# Design review: a nanobody against a Thermoplasmata HEPN domain

The target was a HEPN domain-containing protein from Thermoplasmata, and the sequence used may represent just one domain of it.

Target sequence: MVEKKATSYSVEDAIKIADEIMKLGKDKKYNLGAFIHGLIFAQEYAIYSYKVPQQQIAIIKRDCHKYFKNINNQKKP

The site was mostly helical, with some adjoining loop, and mixed charged side chains with nonpolar and aromatic ones. The binder was a 116-residue nanobody whose three variable loops are called CDR1, CDR2 and CDR3.

Starting design: QVQLVESGGGLVQPRGSLRLSCAASGFTSSIFSMSWYRQAPGKEREMVSTIRILSGRKNYSDSVKGRFTISRDNAKNTVYLHMNSLKPEDTAVYYCNADAWDDDPWGQGTQVTVSS

Residues are numbered sequentially along each chain, not by an antibody scheme. Every structure and binding effect reported here came from prediction, not measurement.

## 1. Arginine 57 to glutamine

Changing arginine 57 to glutamine rendered the binder neither more nor less potent in the prediction. In CDR2, Arg57 had formed salt bridges with the target's Asp19 and Glu20, whereas glutamine held no lasting contact. New contacts elsewhere, including a salt bridge from binder Asp99 to target Lys26, may have compensated. The starting design remained the running best.

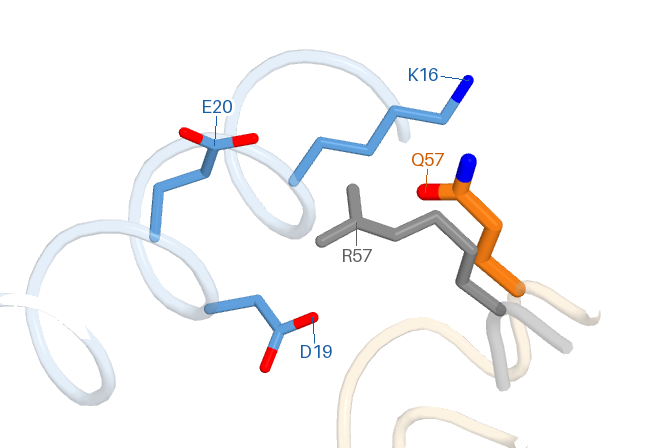
Arginine 57 to glutamine near Lys16, Asp19 and Glu20, with the old side chain gray, the new one orange and the target's residues blue. Throughout, dashed lines are the polar contacts of just the one model drawn; the text follows the consensus of the predictions, so the two can differ.

## 2. Arginine 52 to glutamate

Applied to the running best, arginine 52 to glutamate was predicted to disfavor binding. This CDR2 arginine had lain against the target's Asp19 and Lys23, making both a salt bridge and a backbone hydrogen bond to Asp19. The mutant could not be placed reliably on the target, plausibly because an attractive charge pair had become a repulsive one.

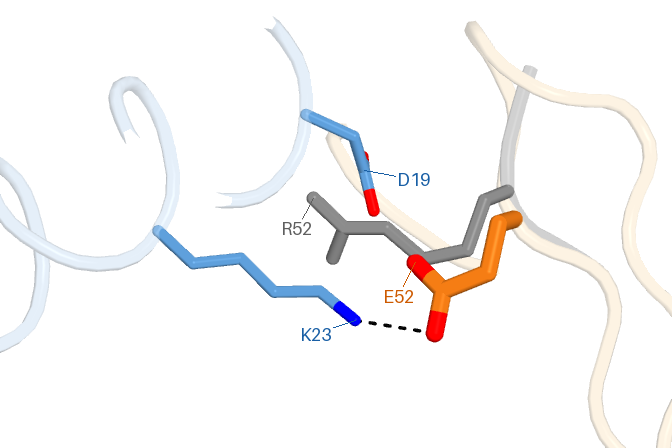
Arginine 52 to glutamate, with target Asp19 and Lys23.

## 3. Serine 55 to lysine

For the serine 55 to lysine mutant, the computed strength of binding shrank. Ser55, also in CDR2, had touched the target's Asp19 and hydrogen-bonded to it. Lysine offered a complementary charge, but no dependable complex emerged, suggesting that a long side chain could not replace the small hydroxyl.

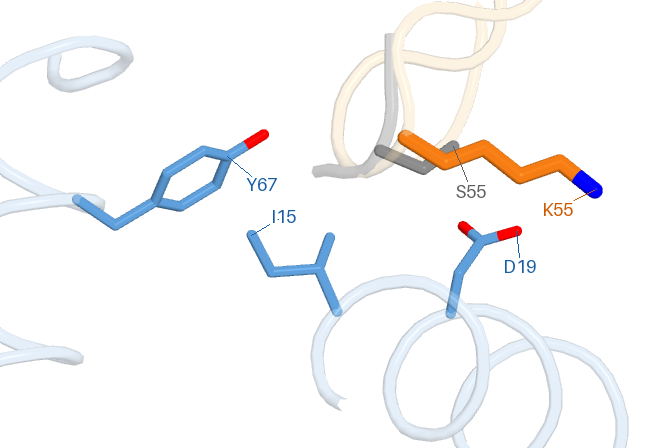
Serine 55 to lysine, with target Ile15, Asp19 and Tyr67.

## 4. Arginine 52 to lysine

If tested, arginine 52 to lysine should come out behind the running best, according to the model. The positive charge facing target Asp19 was preserved, yet the binding position became uncertain. Arginine's flat guanidinium group can donate several hydrogen bonds at once, and that geometry probably mattered in addition to charge.

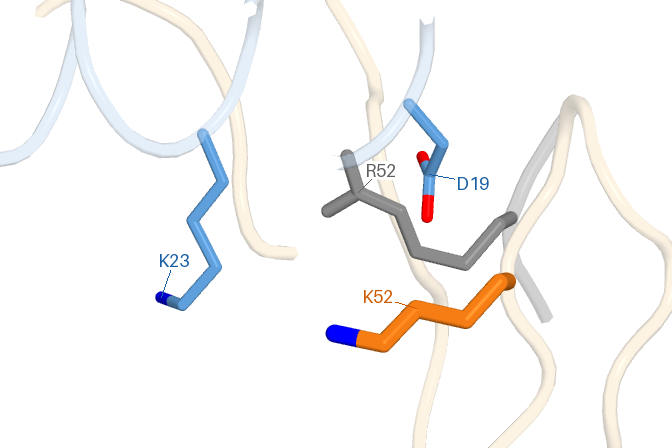
Arginine 52 to lysine, with target Asp19 and Lys23.

## 5. Leucine 54 to valine

Changing leucine 54 to valine made the binder less potent in the prediction. From CDR2, Leu54 had nestled among the target's Ala18, Asp19, Tyr67 and Phe68, with a backbone hydrogen bond to Tyr67. The mutant had no trustworthy docking arrangement. Valine is shorter and branches nearer the backbone, so it may have underfilled this largely nonpolar patch.

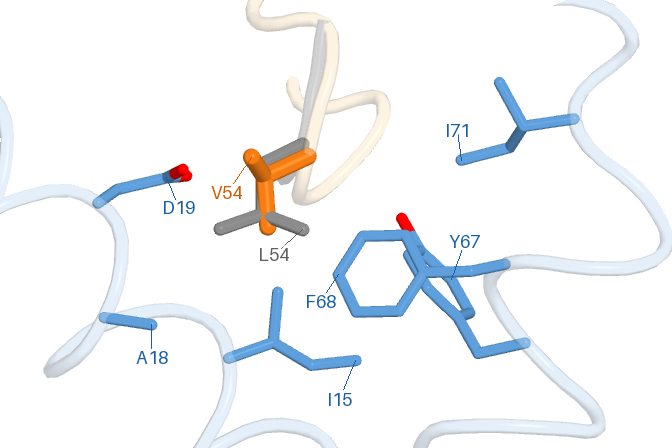
Leucine 54 to valine, with target residues including Ala18, Asp19, Tyr67 and Phe68.

## 6. Tryptophan 101 to phenylalanine

On the running best, tryptophan 101 to phenylalanine disfavored modelled binding. Trp101 in CDR3 had covered the target's Met22, Gly25, Lys26, Tyr30, Leu32 and Phe35 and hydrogen-bonded to the backbone of Tyr30. Phenylalanine has a smaller ring and no side-chain donor, and either loss could explain why the complex was no longer well defined.

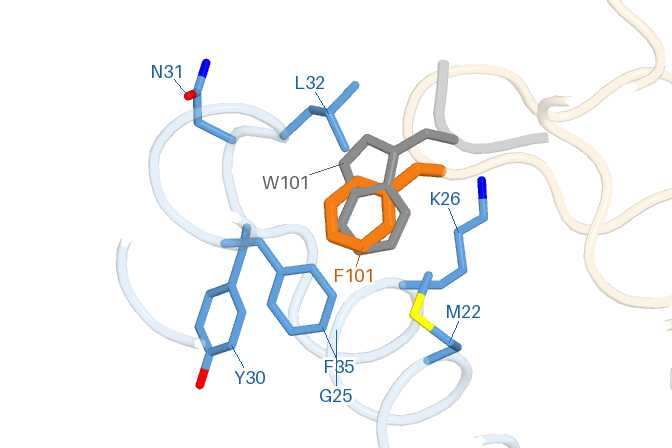
Tryptophan 101 to phenylalanine, with target residues including Met22, Lys26, Tyr30, Leu32 and Phe35.

## 7. Arginine 52 to valine

With arginine 52 changed to valine, predicted binding weakened. The model found no convincing placement for this mutant. A short hydrocarbon side chain could supply neither the salt bridge nor the hydrogen bond to target Asp19, and probably lacked the reach to lie along Lys23.

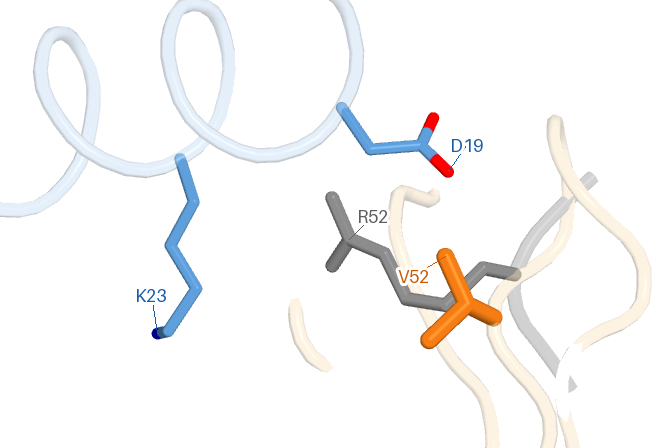
Arginine 52 to valine, with target Asp19 and Lys23.

## 8. Serine 55 to isoleucine

The serine 55 to isoleucine mutant was expected to fall behind the running best. Isoleucine removed the hydroxyl that had bonded to target Asp19, and the binder's placement became doubtful. Since charged and nonpolar replacements both lost, the position appeared to need something small and polar.

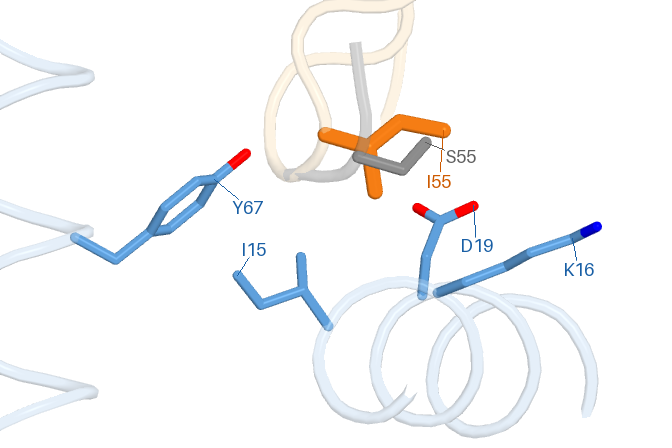
Serine 55 to isoleucine, with target Ile15, Lys16, Asp19 and Tyr67.

## 9. Phenylalanine 32 to leucine

Changing phenylalanine 32 to leucine rendered the binder far more potent in the prediction. In CDR1, the phenylalanine had rested only on target Lys26, while leucine reached Met22 as well. The smaller, more flexible side chain may have allowed a closer fit.

The effects spread further. The binder's framework Asn74 gained contact with target Ile71 and Asn72, including a hydrogen bond to the Ile71 backbone. Meanwhile, CDR2 lost Arg52's hydrogen bond to the Asp19 backbone, Leu54's packing against Tyr67 and Arg57's salt bridge to Glu20. This mutant became the running best.

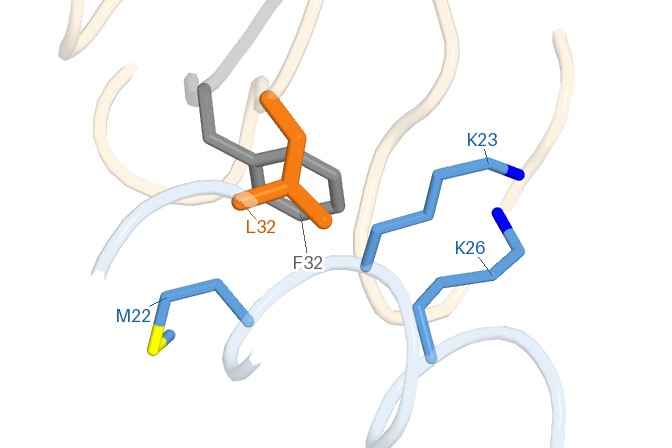
Phenylalanine 32 to leucine, with target Met22, Lys23 and Lys26.

## 10. Aspartate 99 to glutamate

Applied to the new running best, aspartate 99 to glutamate favored predicted binding. Asp99 in CDR3 had paired with target Lys26. The longer glutamate lay against that lysine and formed a salt bridge with Lys23 instead, while binder Trp101 gained a backbone hydrogen bond to Lys26.

These gains apparently outweighed Glu99's proximity to the target's like-charged Asp27 and the loss of binder Asn74's packing against Ile71 and Asn72. The change was carried forward with leucine 32.

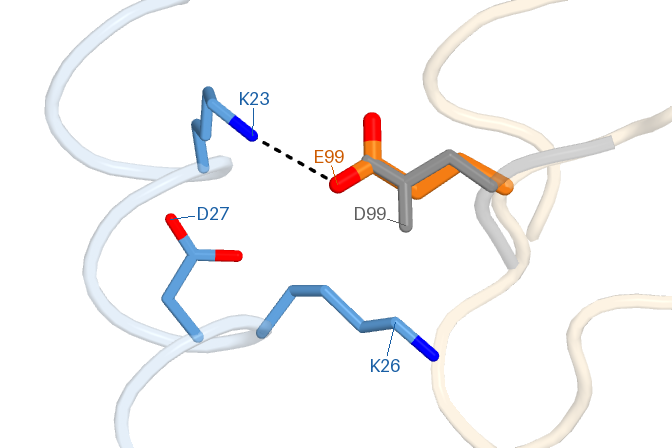
Aspartate 99 to glutamate, with target Lys23, Lys26 and Asp27.

## 11. Arginine 57 to isoleucine

For the arginine 57 to isoleucine mutant, the computed strength of binding persisted. By this stage Arg57 lay against target Lys16, putting two positive charges close together. Isoleucine kept the contact without the charge, but brought no clear benefit and was not adopted.

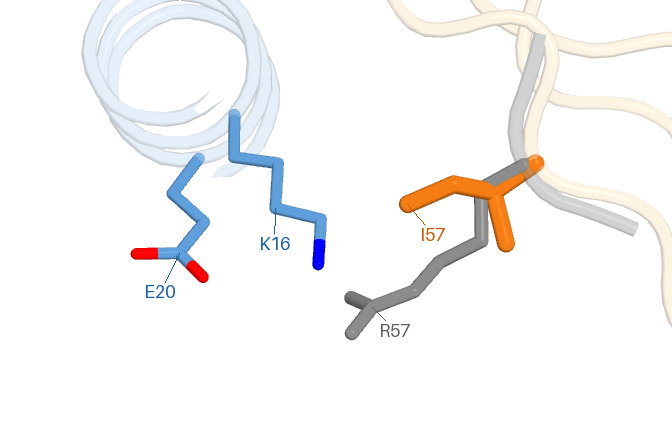
Arginine 57 to isoleucine, with target Lys16 and Glu20.

## 12. Arginine 52 to lysine, with Leu32 and Glu99

If tested on this background, arginine 52 to lysine would be expected to trail the running best. Lysine still touched target Asp19 but lost the salt bridge and the contact with Lys23. Although arginine had sat near the like charge of Lys23, its pairing with Asp19 seemed worth that cost.

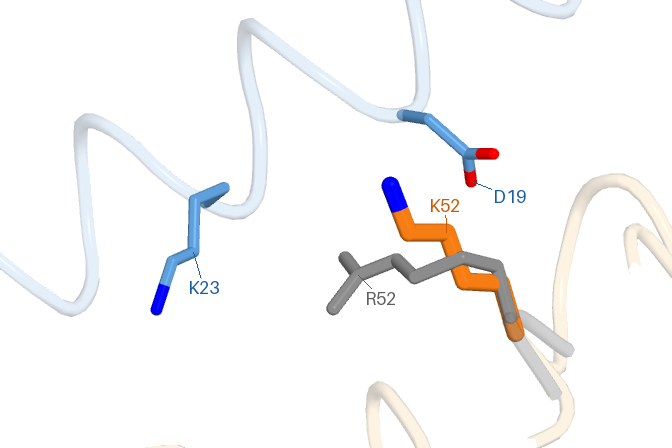
Arginine 52 to lysine, with target Asp19 and Lys23.

## 13. Arginine 57 to alanine

Changing arginine 57 to alanine left the binder about equally potent in the model. The contact with target Lys16 disappeared along with the charge repulsion, and binder Asn74 again touched target Ile71. With glutamine, isoleucine and alanine all tolerated, this side chain appeared to contribute little overall. The running best was unchanged.

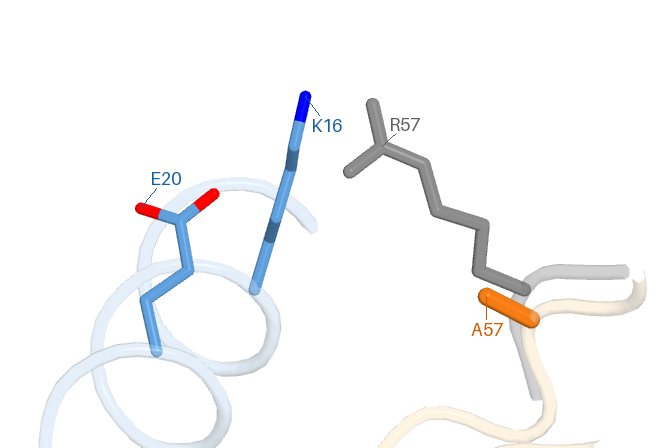
Arginine 57 to alanine, with target Lys16 and Glu20.

## 14. Tryptophan 101 to isoleucine

Applied to the running best, tryptophan 101 to isoleucine disfavored computed binding. Isoleucine touched only the target's Leu32, giving up Gly25, Lys26, Tyr30 and Phe35 and both hydrogen bonds. New contacts from binder Arg72 and Asn74 to target Ile71 did not make up the difference. As with phenylalanine, hydrophobicity seemed insufficient without the broad indole ring.

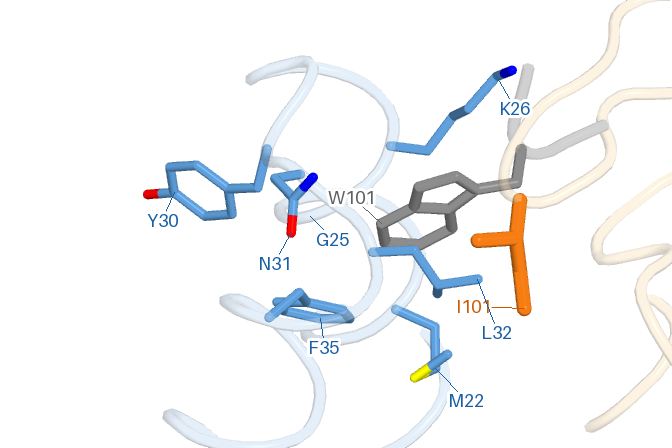
Tryptophan 101 to isoleucine, with target residues including Gly25, Lys26, Tyr30, Leu32 and Phe35.

## 15. Alanine 100 to glutamate

For the alanine 100 to glutamate mutant, the predicted strength of binding grew. This CDR3 position made the same backbone hydrogen bond to target Lys26 before and after. The binder's framework Arg72 gained a hydrogen bond to the backbone of target Ile71, while Glu99 lost its salt bridge to Lys23.

The contacts did not clearly explain the gain, though longer-range attraction to the target's lysines was one possibility. The change joined the running best.

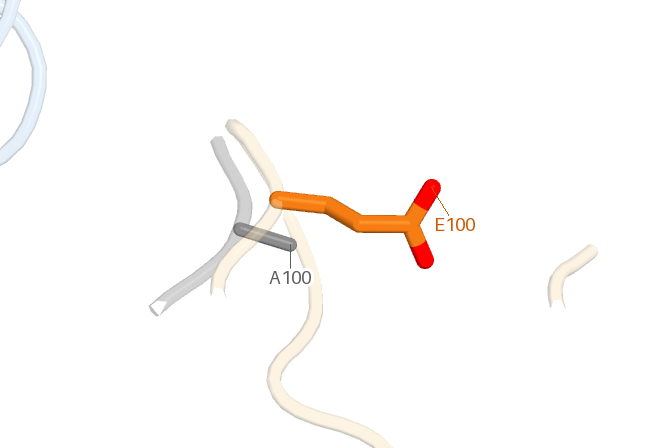
Alanine 100 to glutamate, with no target residue near enough to be drawn.

## 16. Arginine 52 to tyrosine

The model put arginine 52 to tyrosine far behind the running best. Tyrosine only grazed the target's Asp19 and Lys23, and the salt bridge was gone. Binder Asn74 picked up a contact with target Gln74, but a bulky, neutral ring appeared to be a poor substitute for the guanidinium group.

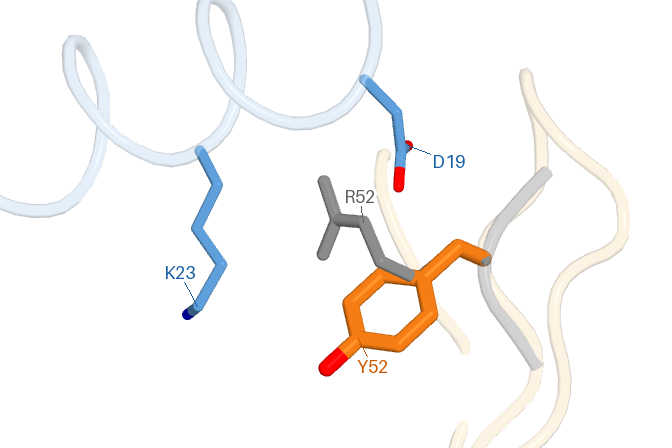
Arginine 52 to tyrosine, with target Asp19 and Lys23.

## 17. Arginine 52 to lysine, with Leu32, Glu99 and Glu100

Here, arginine 52 to lysine rendered the binder far less potent in the prediction. Lysine again touched target Asp19 without forming a salt bridge and let go of Lys23, and binder Leu54 lost its contact with Asp19. In CDR3, Glu99 regained its bridge to Lys23 and Trp101 touched Met22, but neither rescued the mutant. Lysine had now fallen short on three backgrounds, pointing to a specific need for arginine.

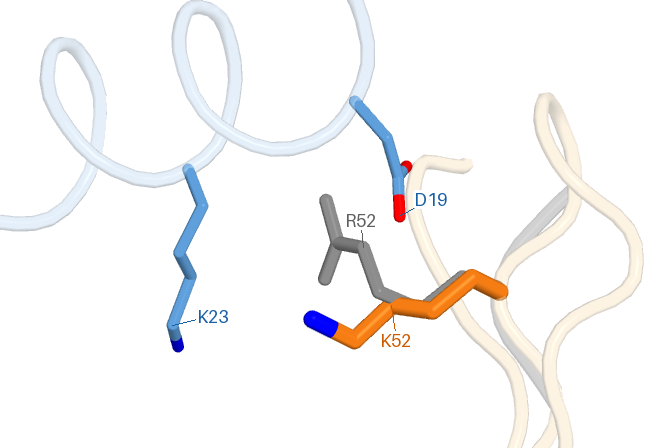
Arginine 52 to lysine, with target Asp19 and Lys23.

## 18. Methionine 34 to threonine

On the running best, methionine 34 to threonine was computed to be binding-neutral. Neither side chain at this CDR1 position made persistent contact with the target, which likely explained the indifference. Methionine was retained.

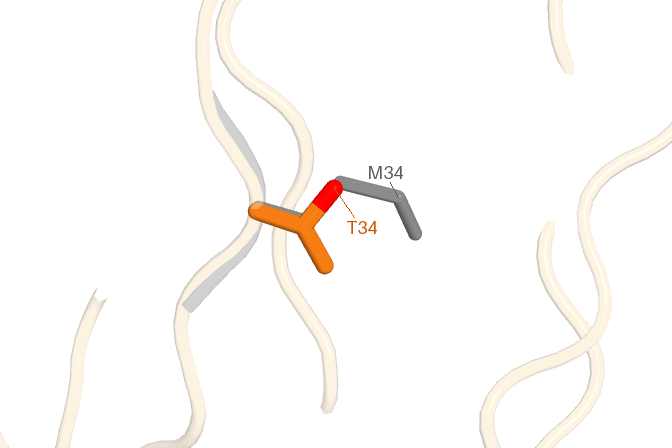
Methionine 34 to threonine, with no target residue near enough to be drawn.

## 19. Aspartate 104 to valine

For the aspartate 104 to valine mutant, the predicted strength of binding shrank sharply. Asp104 in CDR3 had formed a salt bridge with target Lys26, and valine made no stable contact. The size of the loss suggested that this charge pair helped secure the loop around the lysine. The change was not kept.

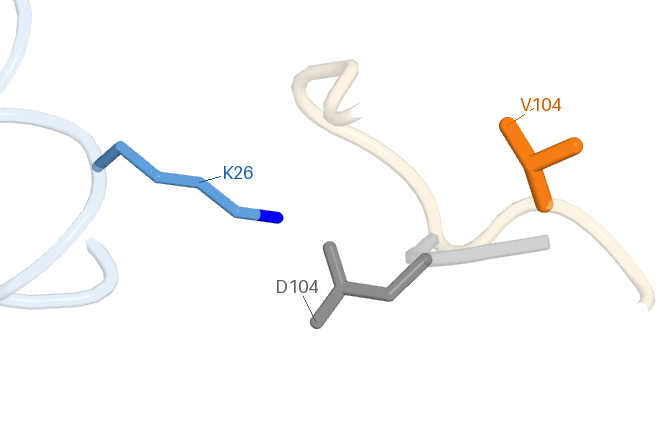
Aspartate 104 to valine, with target Lys26.

## The overall best design

The best design came from mutant 15 and combined phenylalanine 32 to leucine, aspartate 99 to glutamate and alanine 100 to glutamate. It was predicted to bind far better than the starting design, with a confidently modelled interface.

Final design: QVQLVESGGGLVQPRGSLRLSCAASGFTSSILSMSWYRQAPGKEREMVSTIRILSGRKNYSDSVKGRFTISRDNAKNTVYLHMNSLKPEDTAVYYCNAEEWDDDPWGQGTQVTVSS

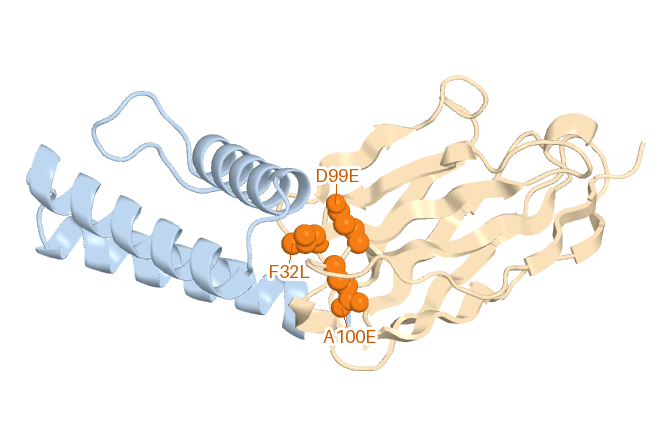
The whole final complex, with the target pale blue, the binder pale orange and the side chains that differ from the start as orange spheres.

## What this target wants from a binder

The predictions favored an interface built around two target residues, Asp19 and Lys26. At Asp19, the binder did best with arginine at 52 for the salt bridge and a small hydroxyl at 55 for the hydrogen bond. Between them, leucine at 54 filled the patch formed by target Ala18, Tyr67 and Phe68.

Around Lys26, the predictions favored tryptophan at binder position 101, spanning target Gly25, Leu32 and Phe35 and bonding to the Tyr30 backbone, and aspartate at 104 to pair with the lysine. Leucine at binder position 32, against Met22 and Lys26, gave the largest modelled gain. Glutamates at 99 and 100 each helped, though the reason at 100 remained unclear. Framework Arg72, Asn74 and Ala75 touched the target stretch from Asn70 to Lys75, but were never varied.

The changes to avoid, on these predictions, were replacing Arg52, even with lysine, enlarging Ser55, shrinking Leu54 or Trp101, and swapping the charged Asp104 for a nonpolar residue. Binder positions 57 and 34 tolerated the replacements tried but gained nothing from them.